The binder covers a patch of helices and loops, with a little strand, that takes in the C-terminal end of an RNA-binding protein from Williamsoniiplasma. The sequence used here may be one domain of that protein.

Target: MSITTNNLRKDLFSKTLIDRHDLIRIVKTKNNEILIDHQQNLSGRGAYIQKNKQAILSLKKTNGLSRSLKTKVDESIYNQLLELFNE

Starting nanobody (VHH): EVQLVESGGGLVQPGRSLTLSCAASGFDYLVPGEGWYRQAPGKQRELVAAIFFERIKYADSVKGRFTISRDNAKNSIYLQMNSLRPEDTALYYCARTVVLDNNPRQTYWGQGTQVTVSS

Backbone model:
Amino acid sequence: MSITTNNLRKDLFSKTLIDRHDLIRIVKTKNNEILIDHQQNLSGRGAYIQKNKQAILSLKKTNGLSRSLKTKVDESIYNQLLELFNE
Amino acid sequence: EVQLVESGGGLVQPGRSLTLSCAASGFDYLVPGEGWYRQAPGKQRELVAAIFFERIKYADSVKGRFTISRDNAKNSIYLQMNSLRPEDTALYYCARTVVLDNNPRQTYWGQGTQVTVSS
């Protein structure tokens, strides 16, 4: 198994390719739901962001998920992402 | 199938070092937290060291002697244990907390690896 090529995804914060296991996936499912894909196994258009609270805040400010997923994205998904960083 | 496998335990003399390893497999999930816990006979399981995203936490009894680290490429965490003392004798477990679909959190535990510090 090639770890370096099949696992690389563009991080929406840094704009660089990073191993997907170091990223959080957000997906637009076939049912038009916007979900955090914790297992990275749901079908649909995916977006990836590094596991960093400041990266999430930056993405929220620009609504970068809306552009990446090519759909309207309301604020609730960003709040869910920020909650992951609460102990 | 999700699995955590500890290794590196053993019998050592006081003042010596050991490195514990925990290899994870079957995890393709978001993992906010992972770490090491220990349980001595007749005592409750206690935190030794944990990583929560970018933050690291140690039990007071091990600060300065133990170091947790992560190698994401090997999907593994390690515990470097220096200056071991008899009171460090315990069964050491690694643990990993994941976030499942619909956002509940679940903690998975390894079977444990025994560390015995004795003359």

All structures are modeled, so every effect on binding is a prediction and not a measurement. Numbering runs sequentially along each chain and follows no antibody scheme. Each step mutates the reference, the best design so far, and is compared with it.

At the start, binder L30 in CDR1 and V99 in CDR3 rest against target H38 and L84. In CDR2, binder F52 and F53 cover the target's C-terminal residues, E54 hydrogen-bonds to target N52, and R55 forms a salt bridge with target E87.

Step 1, F53Y+V99Y, comes out behind in the prediction. In the reference, binder F53 lies against target K51, L84 and F85, and binder V99 against target H38 and L84. The variant has no reliable pose. An added hydroxyl or extra bulk may fit poorly around target L84, but neither mutation can be blamed separately.

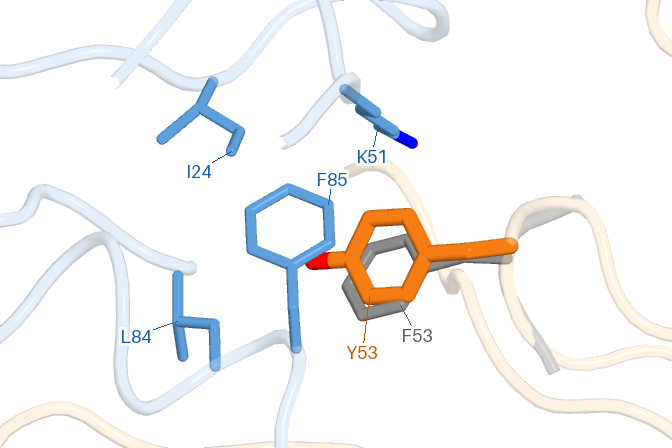
F53Y, laid onto the earlier pose, is shown with the old side chain gray, the new one orange, and target I24, K51, L84 and F85 blue. The close-ups each come from a single predicted structure, whose polar contacts are dashed; only those that persist from model to model count as bonds in the text.

Step 2 makes D101Y and comes out level, so the reference stands. Binder D101 only grazes target H38 and Q39, whereas the tyrosine packs against H38 and makes a backbone hydrogen bond to it. Binder F27 also reaches target H21, but binder L30 and N103 lose their hydrogen bonds with H38. The gains and losses plausibly cancel.

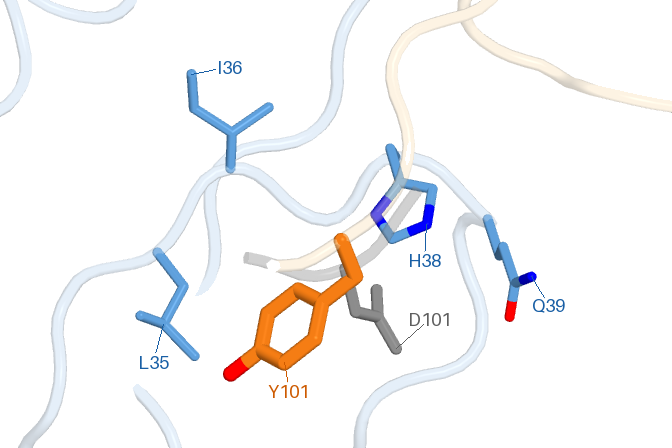
D101Y is shown with target L35, I36, H38 and Q39.

In step 3, L100F falls behind in the prediction. Binder L100 makes only glancing contact with target H38, and the phenylalanine variant cannot be placed with confidence. The contacts do not explain the loss, though a bulky ring may suit this part of CDR3 poorly.

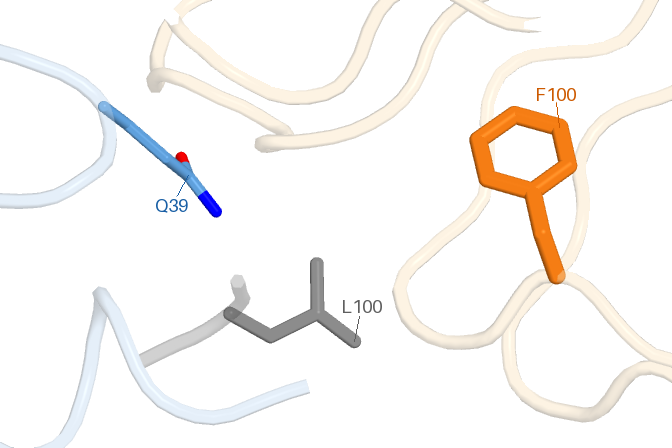
L100F is laid onto the earlier pose beside target Q39.

Step 4 brings D28R+E54D, which ties with the reference and is not kept. Binder D28 skims target H21, H38 and Q39, while arginine settles against Q39. Binder D54, a methylene shorter than glutamate, loses the hydrogen bond to target N52. One change may offset the other, or both may matter little here.

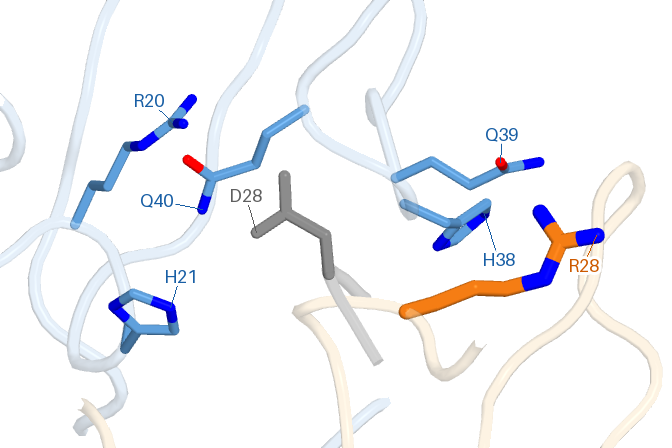
D28R is shown with target R20, H21, H38, Q39 and Q40.

Step 5, G33K, comes out ahead in the prediction and becomes the reference. Neither glycine nor lysine at this CDR1 position has a lasting contact with the target. Elsewhere, binder F27 gains packing against target H21, binder L30 loses its backbone hydrogen bond with target H38, and binder F52 leaves target F85. The benefit looks indirect, perhaps because replacing a flexible glycine changes the shapes the loop prefers.

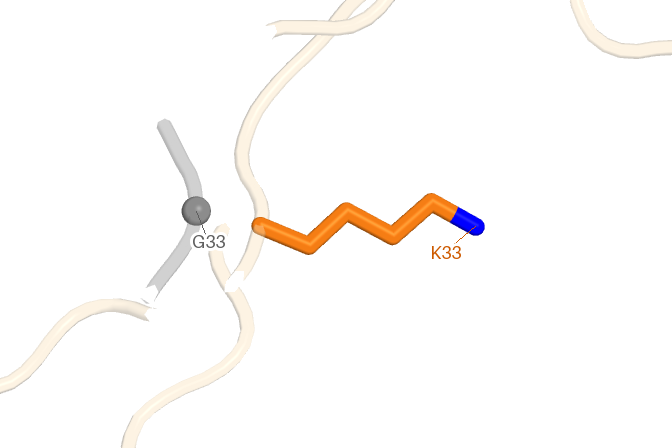
G33K is shown with no target residue near enough to draw.

With L30N+F52H, step 6 lands far behind in the prediction. Binder L30 sits among target I24, H38 and L84, and binder F52 leans on target E87. No dependable pose emerges for the variant. Putting a polar amide into a largely hydrophobic site is a likely cost, although this step cannot separate it from the histidine's effect.

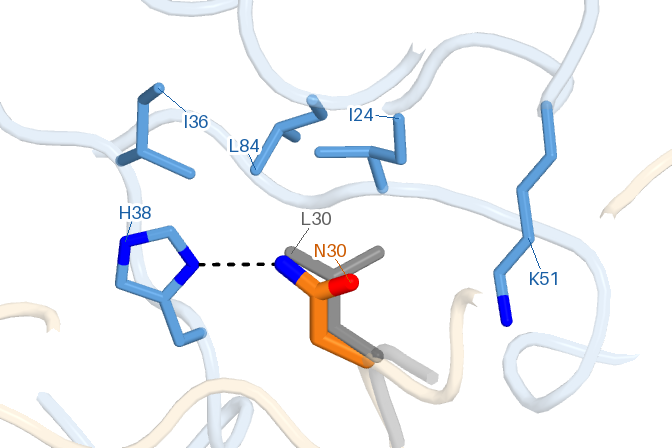
L30N is shown among target I24, I36, H38, K51 and L84.

Step 7 is Y29N, and the prediction is about even, so tyrosine stays. Binder Y29 hydrogen-bonds to target R20, makes a backbone hydrogen bond to K51, and lies against R20, H21, Q39 and Q40. Asparagine retains only the Q39 contact, while binder F27 and L30 lose target H21 and I24, respectively. The contacts do not explain why so much can go at no apparent cost.

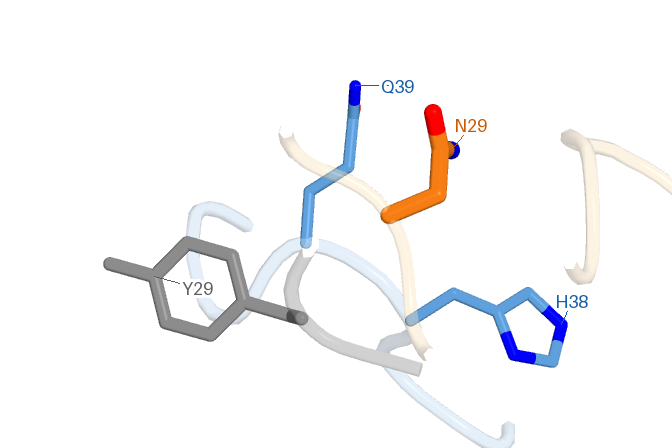
Y29N is shown near target H38 and Q39, with the old binder laid onto the new pose.

F52V, in step 8, comes out behind the reference. The ring of binder F52 rests on target E87, and the valine variant yields no trustworthy pose. A short, branched side chain may be unable to cover the target's last residue as the ring does.

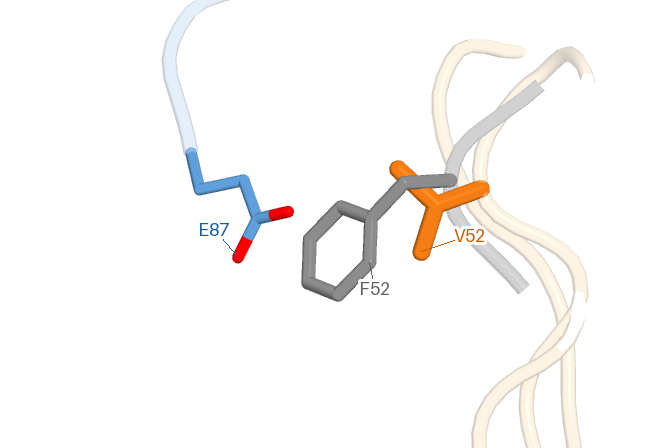
F52V is shown beside target E87.

In step 9, L100G moves ahead in the prediction and is carried forward with G33K. Binder L100 makes a backbone hydrogen bond to target H38 in the reference, whereas glycine hardly meets that residue, so added contact does not explain the gain. Together with the phenylalanine result, this suggests that CDR3 benefits from less bulk or more backbone freedom here.

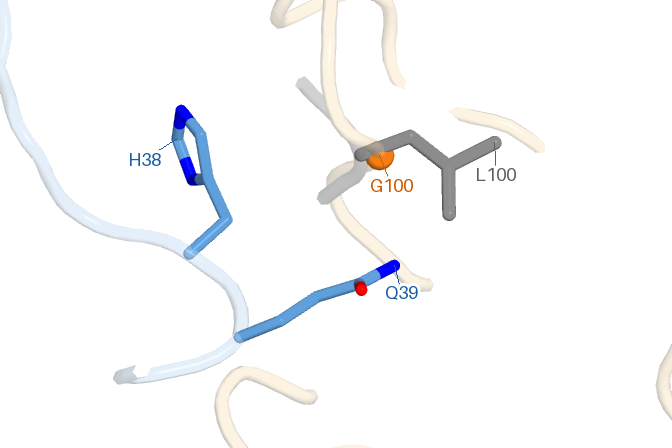
L100G is shown with target H38 and Q39.

Step 10 makes R105K, which finishes level and leaves the reference unchanged. Binder R105, in CDR3, hydrogen-bonds to the backbone of target E83, L84 and N86 and packs against L84. Lysine keeps only the bond to N86, and binder V99 loses contact with target L84. A positively charged donor near the end of the target helix may be enough.

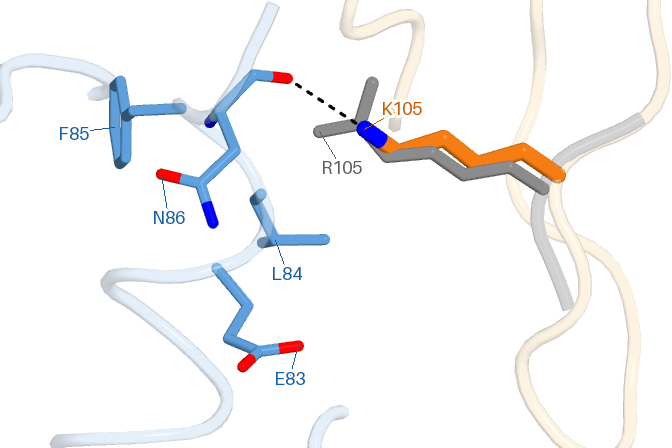
R105K is shown with target E83, L84, F85 and N86.

Step 11, R105Y, comes out far behind in the prediction. The arginine's bonds to the target backbone give way to a variant with no reliable placement. Since lysine is tolerated, the likely requirement is a flexible, cationic side chain that can reach backbone carbonyls, which a rigid, neutral ring does not supply.

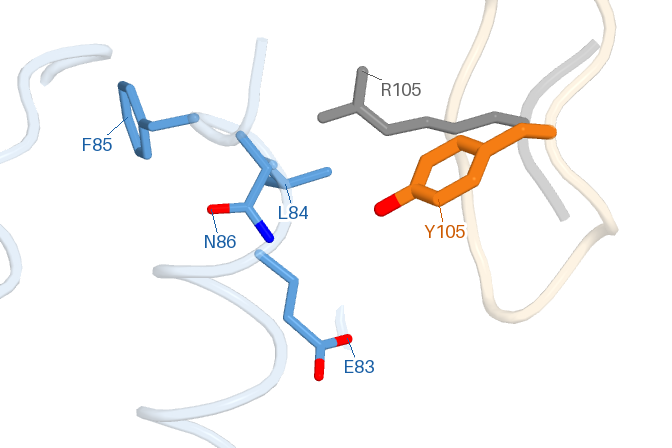
R105Y is laid onto the earlier pose beside target E83, L84, F85 and N86.

With Y29H, step 12 ends up behind the reference. Binder Y29 here hydrogen-bonds to target R20 and H21 and makes a backbone hydrogen bond to K51. Histidine preserves the packing against target H21, Q39 and Q40 but none of those bonds. Their loss may contribute, yet asparagine sheds similar bonds without penalty on the earlier reference, so that account is incomplete.

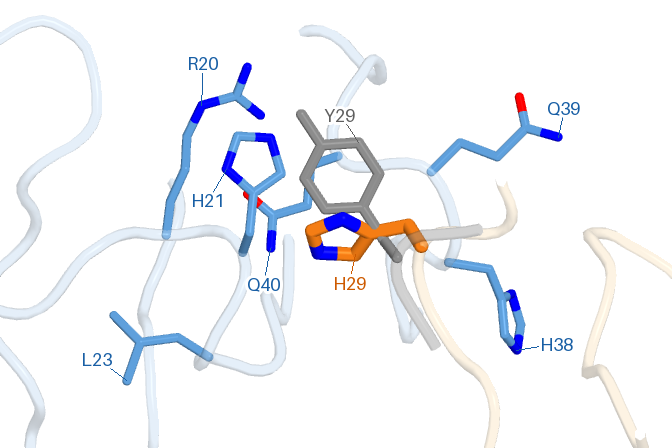
Y29H is shown with target R20, H21, L23, H38, Q39 and Q40.

Step 13 is L30F, and the prediction puts it far behind. Leucine at binder position 30 nests against target I24, H38 and L84, while the phenylalanine variant has no convincing pose. Hydrophobic character alone is apparently insufficient, and the site probably selects for leucine's size and shape too.

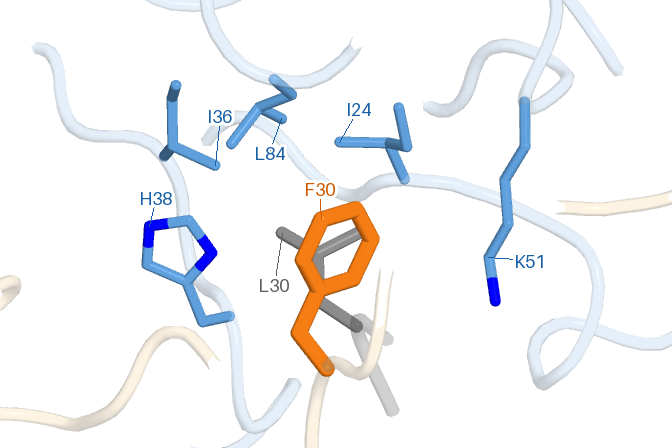
L30F is shown among target I24, I36, H38, K51 and L84.

Step 14 brings D28L+F53T, which comes out far ahead in the prediction and becomes the reference. Binder D28 has no stable contact, whereas leucine packs against target Q39 and makes a backbone hydrogen bond to H38. Binder T53 keeps the phenylalanine's contacts with target K51 and F85, and trades packing against L84 for a hydrogen bond to its backbone.

The pose also shifts. Binder L30 reaches target I36, and binder E54 gains packing against target F85 and a hydrogen bond to the backbone of K53. Binder F27 and Y29 leave target H21, and Y29 loses its bond to target R20. The smaller threonine may let CDR2 seat differently, but the credit belongs to the pair because neither mutation is tried alone.

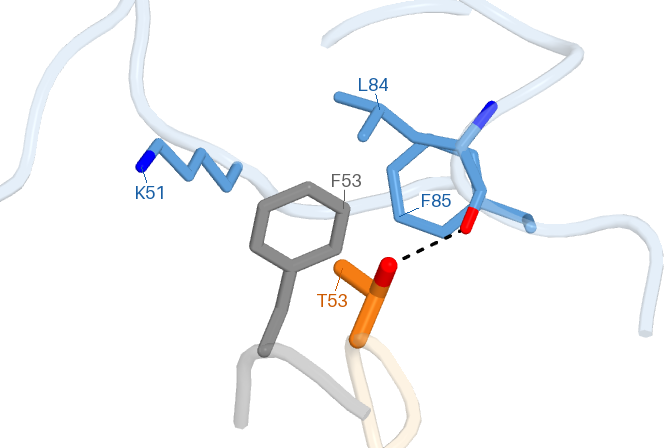
F53T is shown with target K51, L84 and F85.

In step 15, Y29N is applied to this reference and falls far behind in the prediction. Binder Y29 now makes a backbone hydrogen bond to target H38. Asparagine merely packs there, and binder E54 loses its bond to target N52. The same mutation is neutral in step 7, which suggests that the shifted pose depends more on tyrosine, perhaps to hold CDR1 in position.

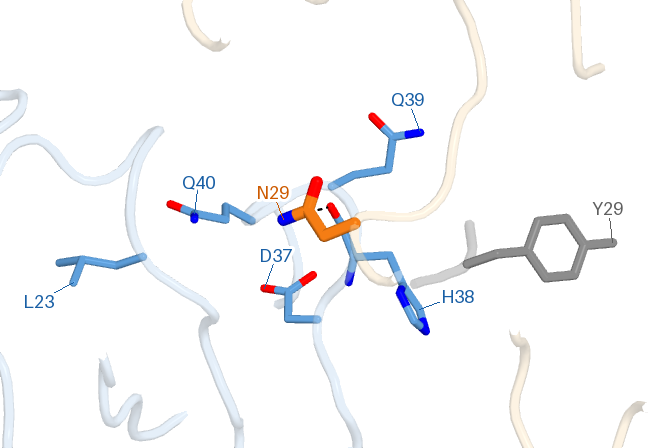
Y29N is shown near target L23, D37, H38, Q39 and Q40, with the old binder laid onto the new pose.

E54D, in step 16, comes out behind. Binder E54 hydrogen-bonds to target N52 and the backbone of K53 and lies against F85. Aspartate loses these contacts and sits near the like charge of target E87, while binder R55 stops packing against E87. Shorter reach and repulsion plausibly explain the loss. The tie in step 4 involves a second mutation and a pose in which E54 does less.

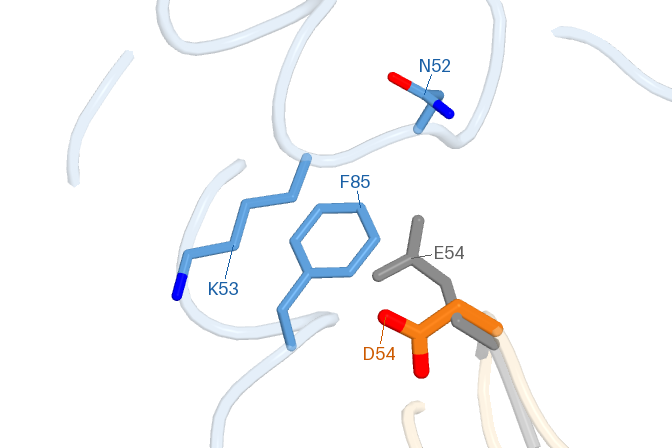
E54D is shown with target N52, K53 and F85.

Step 17, E34M+Q106E, finishes far behind in the prediction. Neither binder E34 in CDR1 nor Q106 in CDR3 touches the target consistently, and the variant's pose is uncertain. The contacts offer no explanation, though either mutation might disturb how the loops are supported.

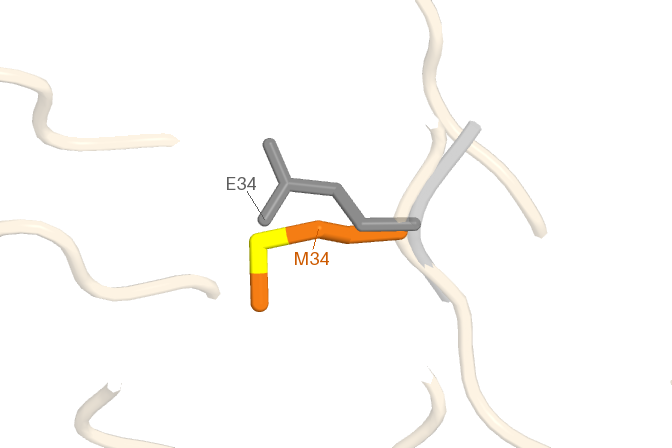
E34M is laid onto the earlier pose, with no target residue near enough to draw.

The best design is the reference from step 14, carrying D28L+G33K+F53T+L100G. It comes out far ahead of the start in the prediction, and its interface is modeled with confidence.

Final design: EVQLVESGGGLVQPGRSLTLSCAASGFLYLVPKEGWYRQAPGKQRELVAAIFTERIKYADSVKGRFTISRDNAKNSIYLQMNSLRPEDTALYYCARTVVGDNNPRQTYWGQGTQVTVSS

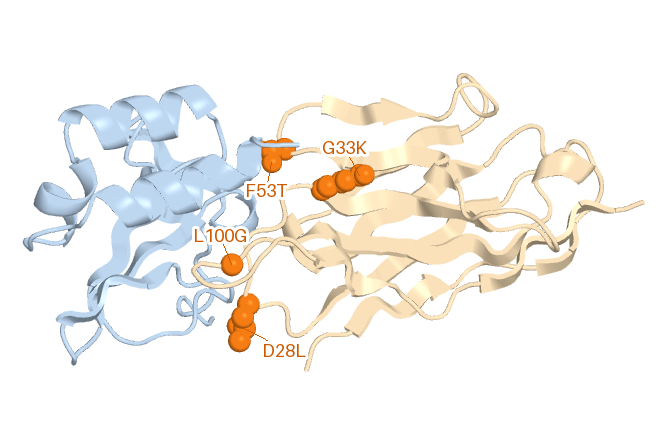
The final complex is shown with the target pale blue, the binder pale orange, and the side chains that differ from the start as orange spheres.

Against this target, the predictions favor a leucine at binder position 30, fitted against target I36, H38 and L84, with binder P32 also covering L84. Beside it, binder L28 and Y29 make backbone hydrogen bonds to target H38, and tyrosine is strongly preferred to asparagine in the final pose.

Around the target's C-terminal end, they favor an aromatic ring at binder 52 and a full-length glutamate at 54 that reaches target N52 and K53. A small hydrogen-bonding threonine at binder 53 is favored in combination with L28. Binder 105 does best as arginine or lysine, donating to the backbone of target N86. Away from close contact, lysine at binder 33 and glycine at 100 are preferred. Other modeled contacts pair binder R55 with target E87, framework N72 and A73 with target H21, binder N72 with target D22, and binder V99 and D101 with target E83 and Q80, respectively, though their importance in this pose is untested.

The predictions disfavor aromatic replacements at binder 30, 100 and 105, and shorter side chains at 29, 52 and 54, with the cost at 29 and 54 depending on the surrounding design. They also disfavor F53Y+V99Y, L30N+F52H and E34M+Q106E, each judged only as a pair.